The target is an RloB domain-containing protein from Acinetobacter haemolyticus, and the sequence used here may represent just one of its domains. The binding site combines a strand near the target's N terminus with a neighbouring, largely hydrophobic surface formed by helices.

Target sequence: MQAITQFNLQSLCIFDLDTVHNKCFLESISKYKSKTTEIFPIYSFPCIEVFFCLHFEQCTRPFNATEKKSIGDTVKEYFQQNFDGEYSETNRESIKKLIPKHKRAIYNSQKLIEHQIAIDSINPISTVHKLLVLLDSIFKRESPYTFERDIEIYIESKI

Starting binder, a 93-residue minibinder: MSKRKPPMIYINVNIDDDGGIDIGIKKVDDDDDDDVEFLIELNDGDEEELEEALDSLSERIQPRFNDLIQFLLQILMTSILPVIITFSSSSSS

Folding the sequences together gives this model.
Amino acid sequence: MQAITQFNLQSLCIFDLDTVHNKCFLESISKYKSKTTEIFPIYSFPCIEVFFCLHFEQCTRPFNATEKKSIGDTVKEYFQQNFDGEYSETNRESIKKLIPKHKRAIYNSQKLIEHQIAIDSINPISTVHKLLVLLDSIFKRESPYTFERDIEIYIESKI
Amino acid sequence: MSKRKPPMIYINVNIDDDGGIDIGIKKVDDDDDDDVEFLIELNDGDEEELEEALDSLSERIQPRFNDLIQFLLQILMTSILPVIITFSSSSSS
Repeated sequence: MQAITQFNLQSLCIFDLDTVHNKCFLESISKYKSKTTEIFPIYSFPCIEVFFCLHFEQCTRPFNATEKKSIGDTVKEYFQQNFDGEYSETNRESIKKLIPKHKRAIYNSQKLIEHQIAIDSINPISTVHKLLVLLDSIFKRESPYTFERDIEIYIESKI
Repeated sequence: MSKRKPPMIYINVNIDDDGGIDIGIKKVDDDDDDDVEFLIELNDGDEEELEEALDSLSERIQPRFNDLIQFLLQILMTSILPVIITFSSSSSS
């Protein structure tokens, strides 16, 4: 059944592009548009661990599957190997290390997008930083935030 | 045959005029009865409860904002499913 929102100021759908179902999924979420709310896609290719890496360093190298690992697995392995050795996805201490770095993550995400457009690539890319920008705007009650779809149109043209 | 919805996590974030934050979470999958739902309220008392769940309490900055980000990132880090987050507010700006 459809995604249903009761108090629709803004709706985001966040998902990884390394899954096979992204075309069918995009078609499904487009059905739930309303006059007051549009579901805005937030992409990561291959997966959201790209965004987590961008908290600590710029990440422009492409990721590739191997015989034994999917492309998403290679990103997860890279994230785990490069951040304090003992990262766990359920470890709250790992998440706490991300919080003070959110401005860096936004900057690195924007620069990665610029780089990928310049070389006609999406490997890797993430727009999860737009969630952080939205949250900051809502919490501070600043001017209304409007999502532009230029990056999303670019990413969609490559998948 | 019926069209089954892809499994998803739905998060509703409601932000009050006074800065209270209510979070509803629902996990939906292909099975009819596997929906898991709970509600988290973030206010002065809830900072300590959220800290126990997320092990993050106020810096000297904006503890409720940081708690919300930490909570959402924790879900996003651990989820293999698409996550739909819907924000609502009582103000018009």

The binder lays its C-terminal strand along the target strand, pairing binder residues 83 to 87 with target residues 9 to 14. Its second helix rests against the target's Ile95, Ile99, Leu135 and Phe139. All structures and binding effects described here come from computation rather than experiment. Each candidate carries one or more binder mutations and is compared with the template, the best design up to that point.

## Candidate 1: I84T

Ile84, in the binder's C-terminal strand, packs against target Cys13. Computed binding is essentially unchanged by I84T, and the starting design remains the template. Threonine keeps the Cys13 contact, probably because it shares isoleucine's strand-friendly β-branched shape.

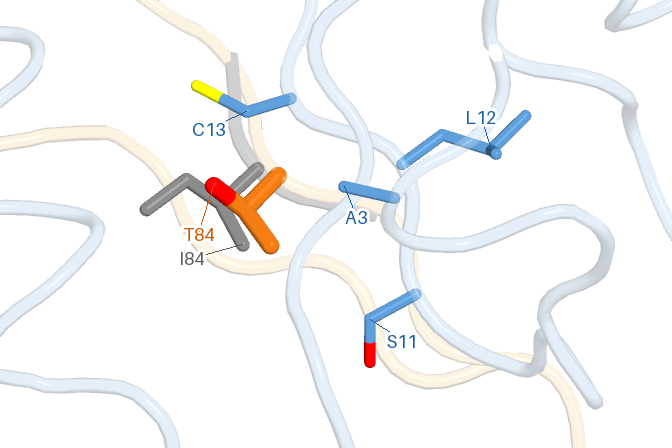
I84T near target Ser11, Leu12 and Cys13, with the old side chain in gray, the new one in orange and target residues in blue. In every panel, a dashed line is a polar contact in that particular model; some don't hold up in repeat predictions, and the text doesn't count them.

## Candidate 2: R64H + F87Q

Binder Arg64, in the second helix, only grazes target Phe139. Binder Phe87 forms backbone hydrogen bonds with target Leu9 and Gln10, and its ring lies against target Leu131, Leu134, Leu135 and Ile138. The modelled interaction gets much weaker, and the pair is dropped. No reliable bound arrangement emerges. Placing polar glutamine among these hydrophobic residues is the likelier cause, although the two mutations are not separated.

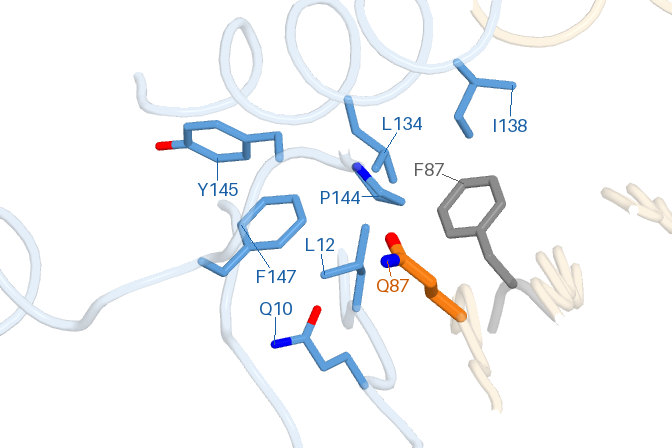
F87Q with target Gln10, Leu12, Leu134 and Ile138.

## Candidate 3: S91I

Ser91 lies near the end of the binder's C-terminal strand and has no persistent target contact. With S91I, computed binding goes up, and this candidate becomes the template. Ile91 packs on target Phe7 and forms a backbone hydrogen bond with target Thr5. Isoleucine favors strand geometry and offers a nonpolar surface to the aromatic ring, so it plausibly secures a longer stretch of strand pairing.

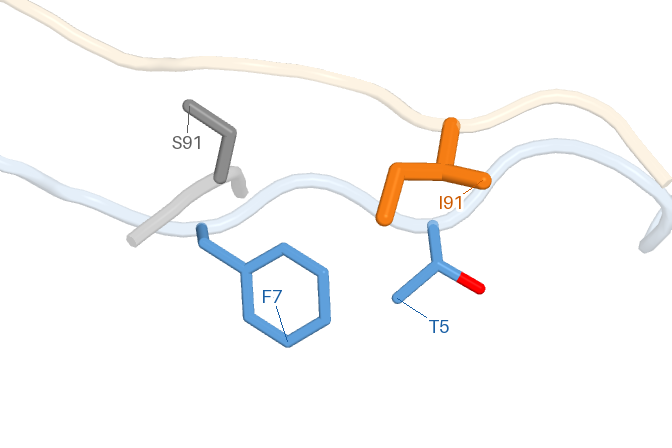
S91I beside target Thr5 and Phe7, with the old binder superimposed on the new pose.

## Candidate 4: L73R + S90I

Leu73 of the binder's second helix rests on target Ile95, while binder Ser90, in the C-terminal strand, touches target Gln6. Computed binding goes down sharply, so the template is retained. The complex cannot be placed with confidence. A charged arginine is probably a poor match for the hydrophobic surface around Ile95, but a contribution from S90I cannot be excluded.

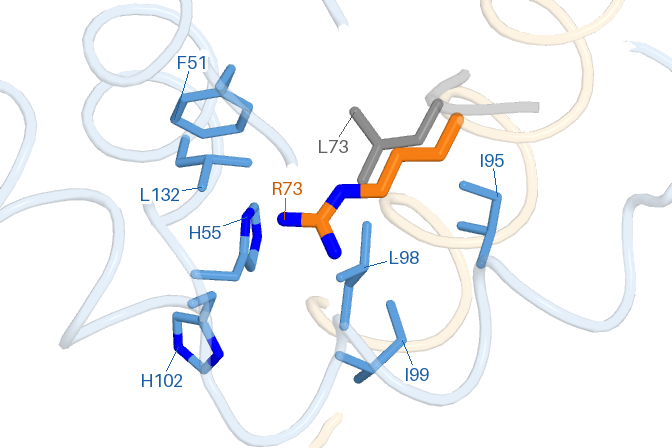
L73R among target Phe51, Ile95, Leu98, Ile99 and Leu132.

## Candidate 5: F87M

This mutation replaces the binder ring that contacts target Leu131, Leu134, Leu135 and Ile138 with a flexible, nonpolar chain. The modelled interaction gets weaker, and Phe87 is kept. Met87 still reaches three of these target residues but loses Leu131, along with the backbone hydrogen bond to target Leu9. Hydrophobicity alone seems insufficient here, and the broad, rigid ring probably fills the pocket better while steadying the strand.

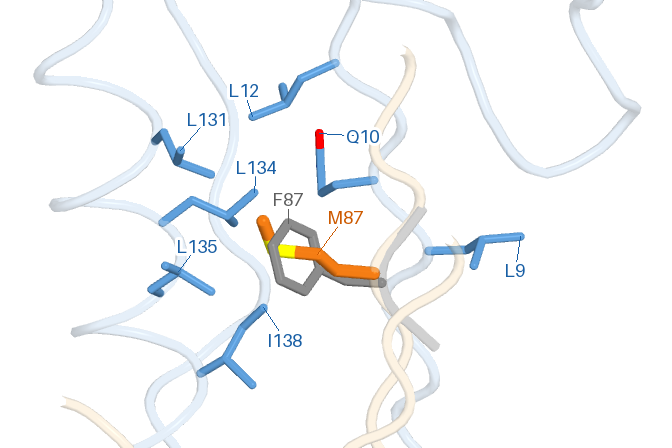
F87M with target Leu9, Gln10, Leu131, Leu134, Leu135 and Ile138.

## Candidate 6: P82L + F87R

Binder Pro82, in the loop preceding the C-terminal strand, contacts target Phe15 and Phe25. Binder Phe87 occupies the pocket beside target Leu134 and Ile138. Together the mutations produce a large drop in computed binding, and neither is adopted. No dependable pose is obtained. A charge in the nonpolar pocket would be costly, consistent with the other Phe87 replacements, though losing proline's rigidity may also matter.

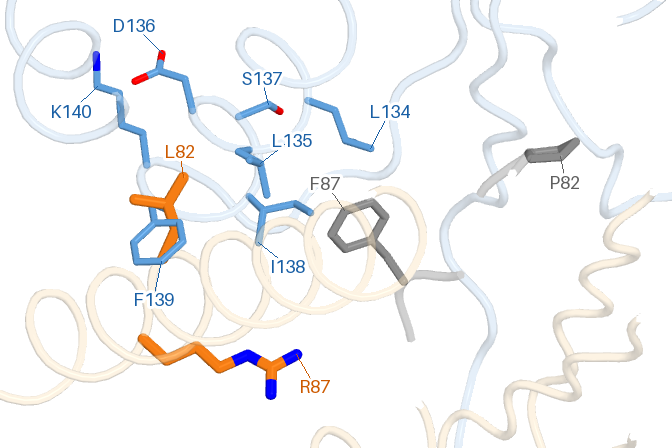
The P82L + F87R candidate superimposed on the earlier design's pose, near target Leu134, Leu135, Ile138 and Phe139.

## Candidate 7: S89L

Ser89, in the binder's C-terminal strand, makes a backbone hydrogen bond with target Phe7 and touches target Leu9. The modelled interaction gets stronger, and S89L joins S91I in the template. Leu89 has the same partners as serine, so the gain probably reflects a larger nonpolar side chain covering Leu9 more fully. Elsewhere, binder Ile61 gains a contact with target Phe139, while binder Ile15 and Leu72 lose contacts.

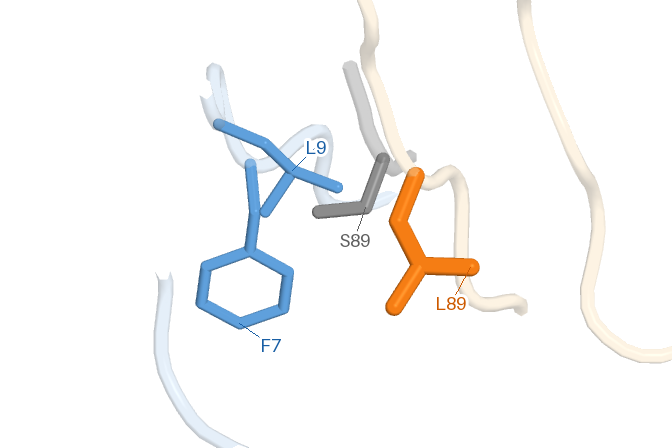
S89L alongside target Phe7 and Leu9.

## Candidate 8: L39H

Leu39 belongs to the binder's third strand and makes no regular contact with the target. Computed binding holds steady with L39H, which is not carried forward. His39 also stays clear of the target, which probably explains the lack of effect.

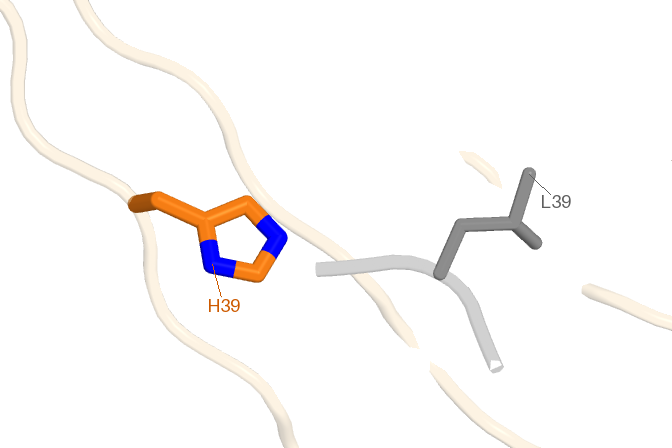
L39H with the old binder superimposed on the new pose and no target residue close enough to draw.

## Candidate 9: L76I + I84F

Leu76, in the binder's second helix, packs on target Ile14 and Ile48. Binder Ile84 now touches target Cys13 and Tyr32. Computed binding goes down, leaving the template as it was. Ile76 retains both partners, whereas Phe84 shifts to target Ser11, Leu12 and Ile39, and binder Thr86 loses its hydrogen bond to target Ser11. The bulky ring may disturb the strand's fit, or β-branched isoleucine may suit the helix less well. The pair does not distinguish these possibilities.

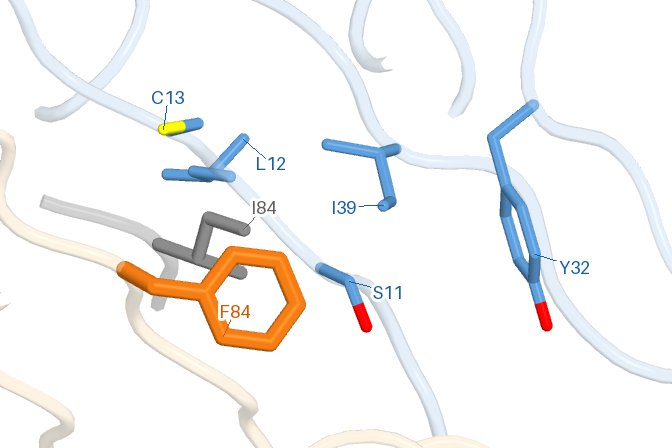
I84F with target Ser11, Leu12, Cys13, Tyr32 and Ile39.

## Candidate 10: S92E

Ser92, the binder's penultimate residue, brushes target Gln2, Ala3 and Ile4. The modelled interaction is about as strong after S92E, and serine stays. Glu92 packs on target Gln2, and a salt bridge appears elsewhere between binder Asp17 and target Arg141. Both lie at the rim of the interface, where water may compete for polar groups.

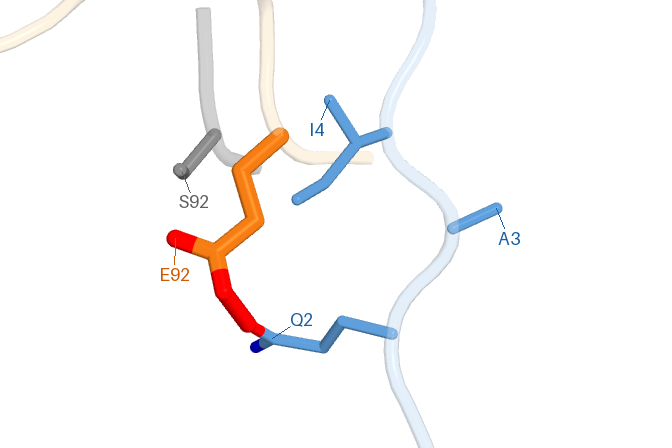
S92E near target Gln2, Ala3 and Ile4.

## Candidate 11: K5E

Lys5, in the binder's N-terminal loop, makes only glancing contact with target Lys31 and Tyr32. Reversing its charge leaves computed binding about level, and the template is unchanged. Glu5 finds no lasting partner, not even target Lys31, suggesting that this position is too loosely engaged for its charge to matter.

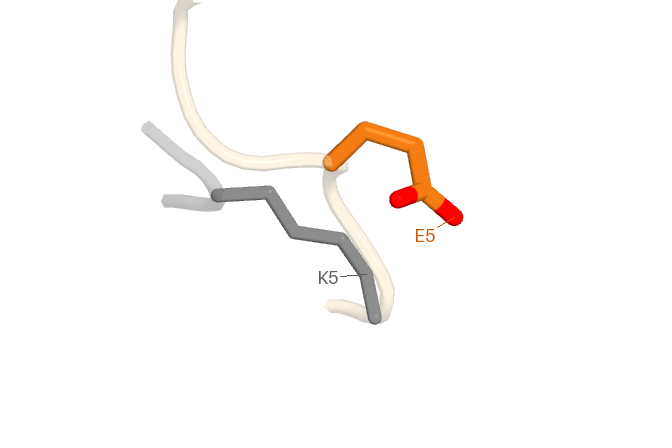
K5E with the old binder superimposed on the new pose and no target residue within drawing range.

## Candidate 12: L68Y

Leu68, in the binder's second helix, sits against target Leu135. L68Y makes the modelled interaction weaker and is set aside. Tyr68 contacts target Phe139 instead, while binder Leu72 picks up Leu135. This exchange does not clearly explain the loss, although tyrosine may be too bulky to sit comfortably between the helices.

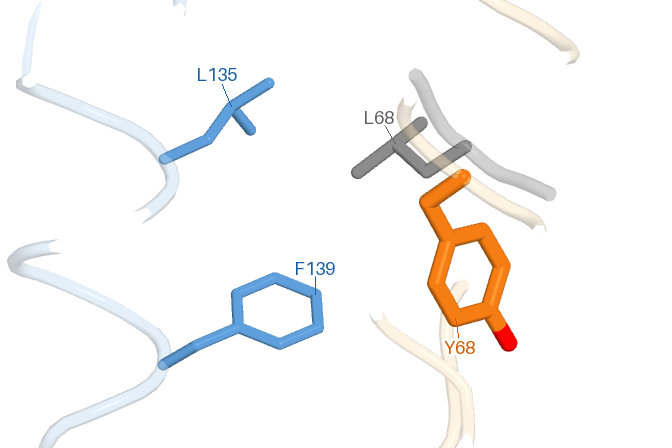
L68Y beside target Leu135 and Phe139.

## Candidate 13: S90N

In the current template, binder Ser90 lightly touches target Ile4, Thr5 and Gln6. Computed binding shows no appreciable change, and S90N is not retained. Asn90 packs on target Ile4 and Gln6 and hydrogen-bonds to the latter, but binder Ser88 loses its own bond to Gln6. One polar interaction appears simply to replace another.

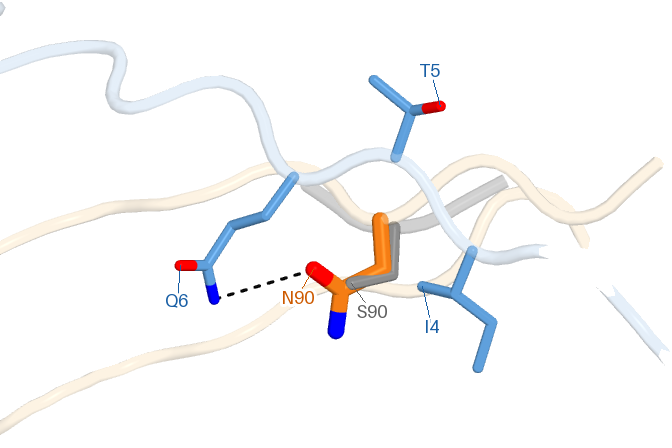
S90N with target Ile4, Thr5 and Gln6.

## Candidate 14: D55N + L76R

Asp55, in the binder's first helix, has no stable target contact, whereas binder Leu76 lies against target Ile14 and Ile48. The modelled interaction becomes far weaker, and the template stands. Asn55 touches target Arg141. Arg76 keeps leucine's partners, adds target Phe15 and forms a salt bridge with target Asp16. The cost of burying a charge among hydrophobic residues probably outweighs that salt bridge, though L76R is not tested alone.

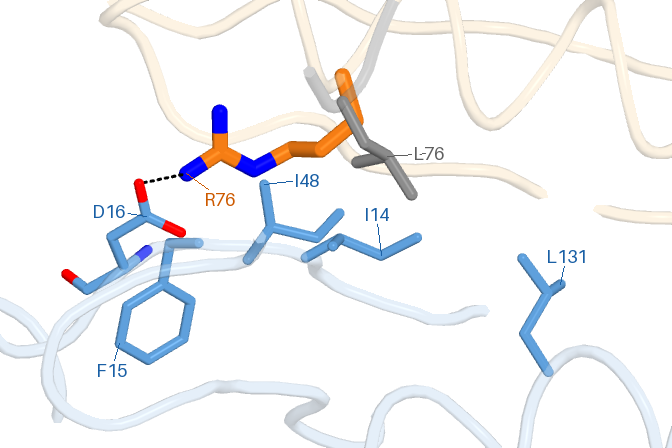
L76R with target Ile14, Phe15, Asp16, Ile48 and Leu131.

## Candidate 15: M8Y + G19N

Met8, in the binder's first strand, now only skims target Phe25 and Tyr32. Gly19, in its second strand, has no consistent contact. Computed binding goes up, and both mutations enter the template. Tyr8 packs on target Phe25, Asn19 hydrogen-bonds to target Arg141, and the backbone of binder Asp16 also bonds to Arg141. Aromatic packing on one flank and polar contacts on the other could each help, so neither mutation can be credited individually.

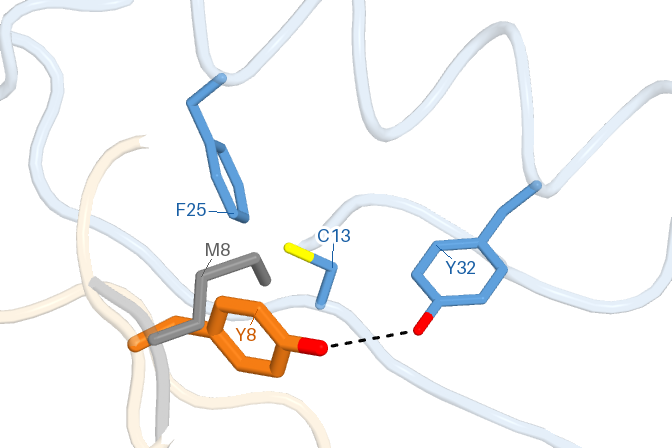
M8Y near target Cys13, Phe25 and Tyr32.

## Candidate 16: M77R

Met77, in the binder's second helix, packs on target Phe52, Tyr87 and Ile95. The modelled interaction is neither clearly stronger nor weaker with M77R, so methionine remains. Arg77 contacts target Phe52, Glu89 and Ile95 and hydrogen-bonds to the backbone of target Ser88, Glu89 and Asn91. Its aliphatic stem apparently stands in for methionine, while the adjacent target loop accommodates the charged tip without net benefit.

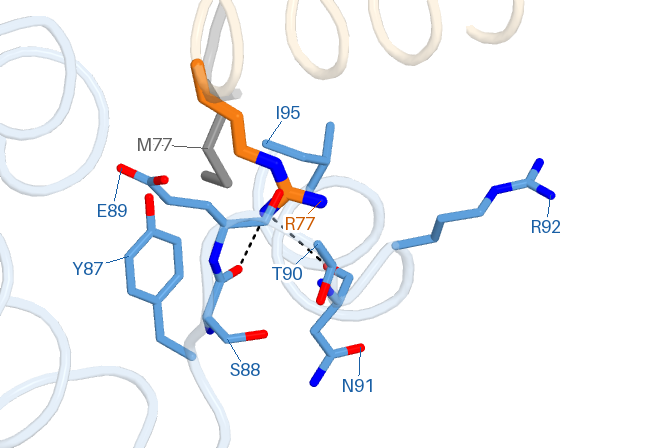
M77R beside target Tyr87, Ser88, Glu89, Asn91 and Ile95.

## Candidate 17: M77R + T86K

Here the replacement of binder Met77, which touches target Phe52, Tyr87 and Ile95, is combined with a mutation of binder Thr86, which hydrogen-bonds to target Ser11. Computed binding stays much the same, and neither mutation is kept. Arg77 again bonds to the target loop's backbone, and Lys86 bonds to target Asn8 in place of Ser11. Binder Tyr8 loses its contact with target Phe25. Because M77R alone is also neutral, position 86 appears to tolerate this exchange of polar partners.

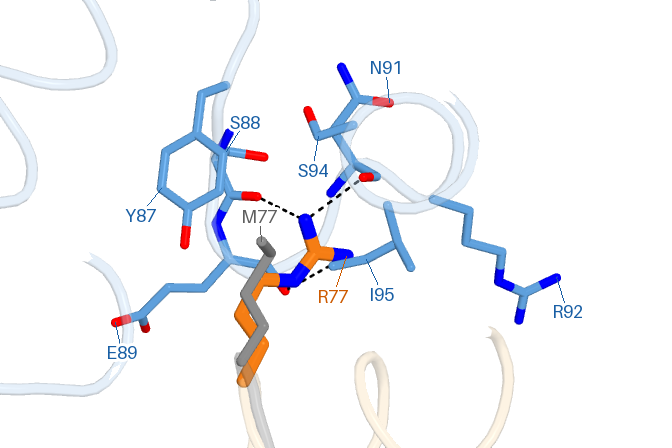
M77R in the double mutant, with target Tyr87, Ser88, Glu89, Asn91 and Ile95.

## Final design and target preferences

The best design overall is candidate 15, which carries M8Y + G19N + S89L + S91I. Its computed binding is far stronger than that of the starting design, and its interface is predicted with confidence.

Final binder sequence: MSKRKPPYIYINVNIDDDNGIDIGIKKVDDDDDDDVEFLIELNDGDEEELEEALDSLSERIQPRFNDLIQFLLQILMTSILPVIITFSLSISS

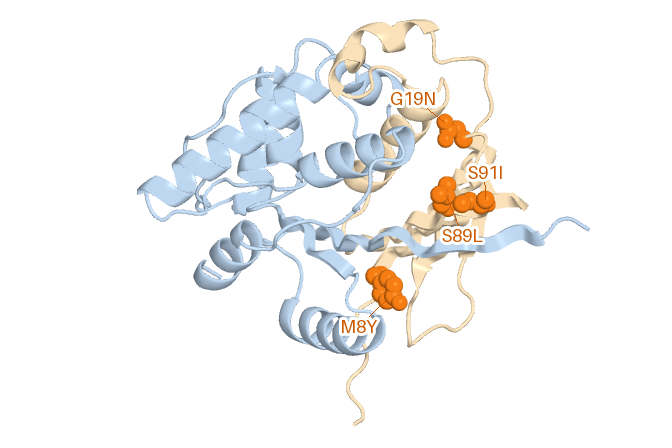
The final complex, with the target in pale blue, the binder in pale orange and side chains that differ from the start as orange spheres.

The predictions favor a binder that pairs a long strand with the target's N-terminal strand, from Ala3 to Ile14, and presents hydrophobic side chains at alternating positions. Binder Ile85 meets target Ile14, Phe87 fills the pocket formed by target Leu12, Leu131, Leu134, Leu135 and Ile138, Leu89 covers target Leu9, and Ile91 rests on target Phe7. Phenylalanine is preferred at position 87, and leucine and isoleucine outperform serine at 89 and 91. The intervening positions 84, 86, 90 and 92 accept the polar replacements threonine, lysine, asparagine and glutamate, respectively, without predicted gain.

On the binder's second helix, the models favor keeping leucine at positions 68, 73 and 76, facing the hydrophobic surfaces around target Leu135 and Phe139, Ile95, and Ile14 and Ile48. Position 77, beside a target loop, accepts either methionine or arginine. At the flanks, binder Tyr8 against target Phe25 and binder Asn19 against target Arg141 are favored as a pair.

The predictions argue against charged or polar side chains in the hydrophobic core of the interface. Every large computed loss includes one at binder position 73, 76 or 87, although always alongside a second mutation. Tyrosine at position 68 and the L76I + I84F combination are also best avoided, and extra hydrogen bonds or salt bridges do not by themselves ensure stronger predicted binding.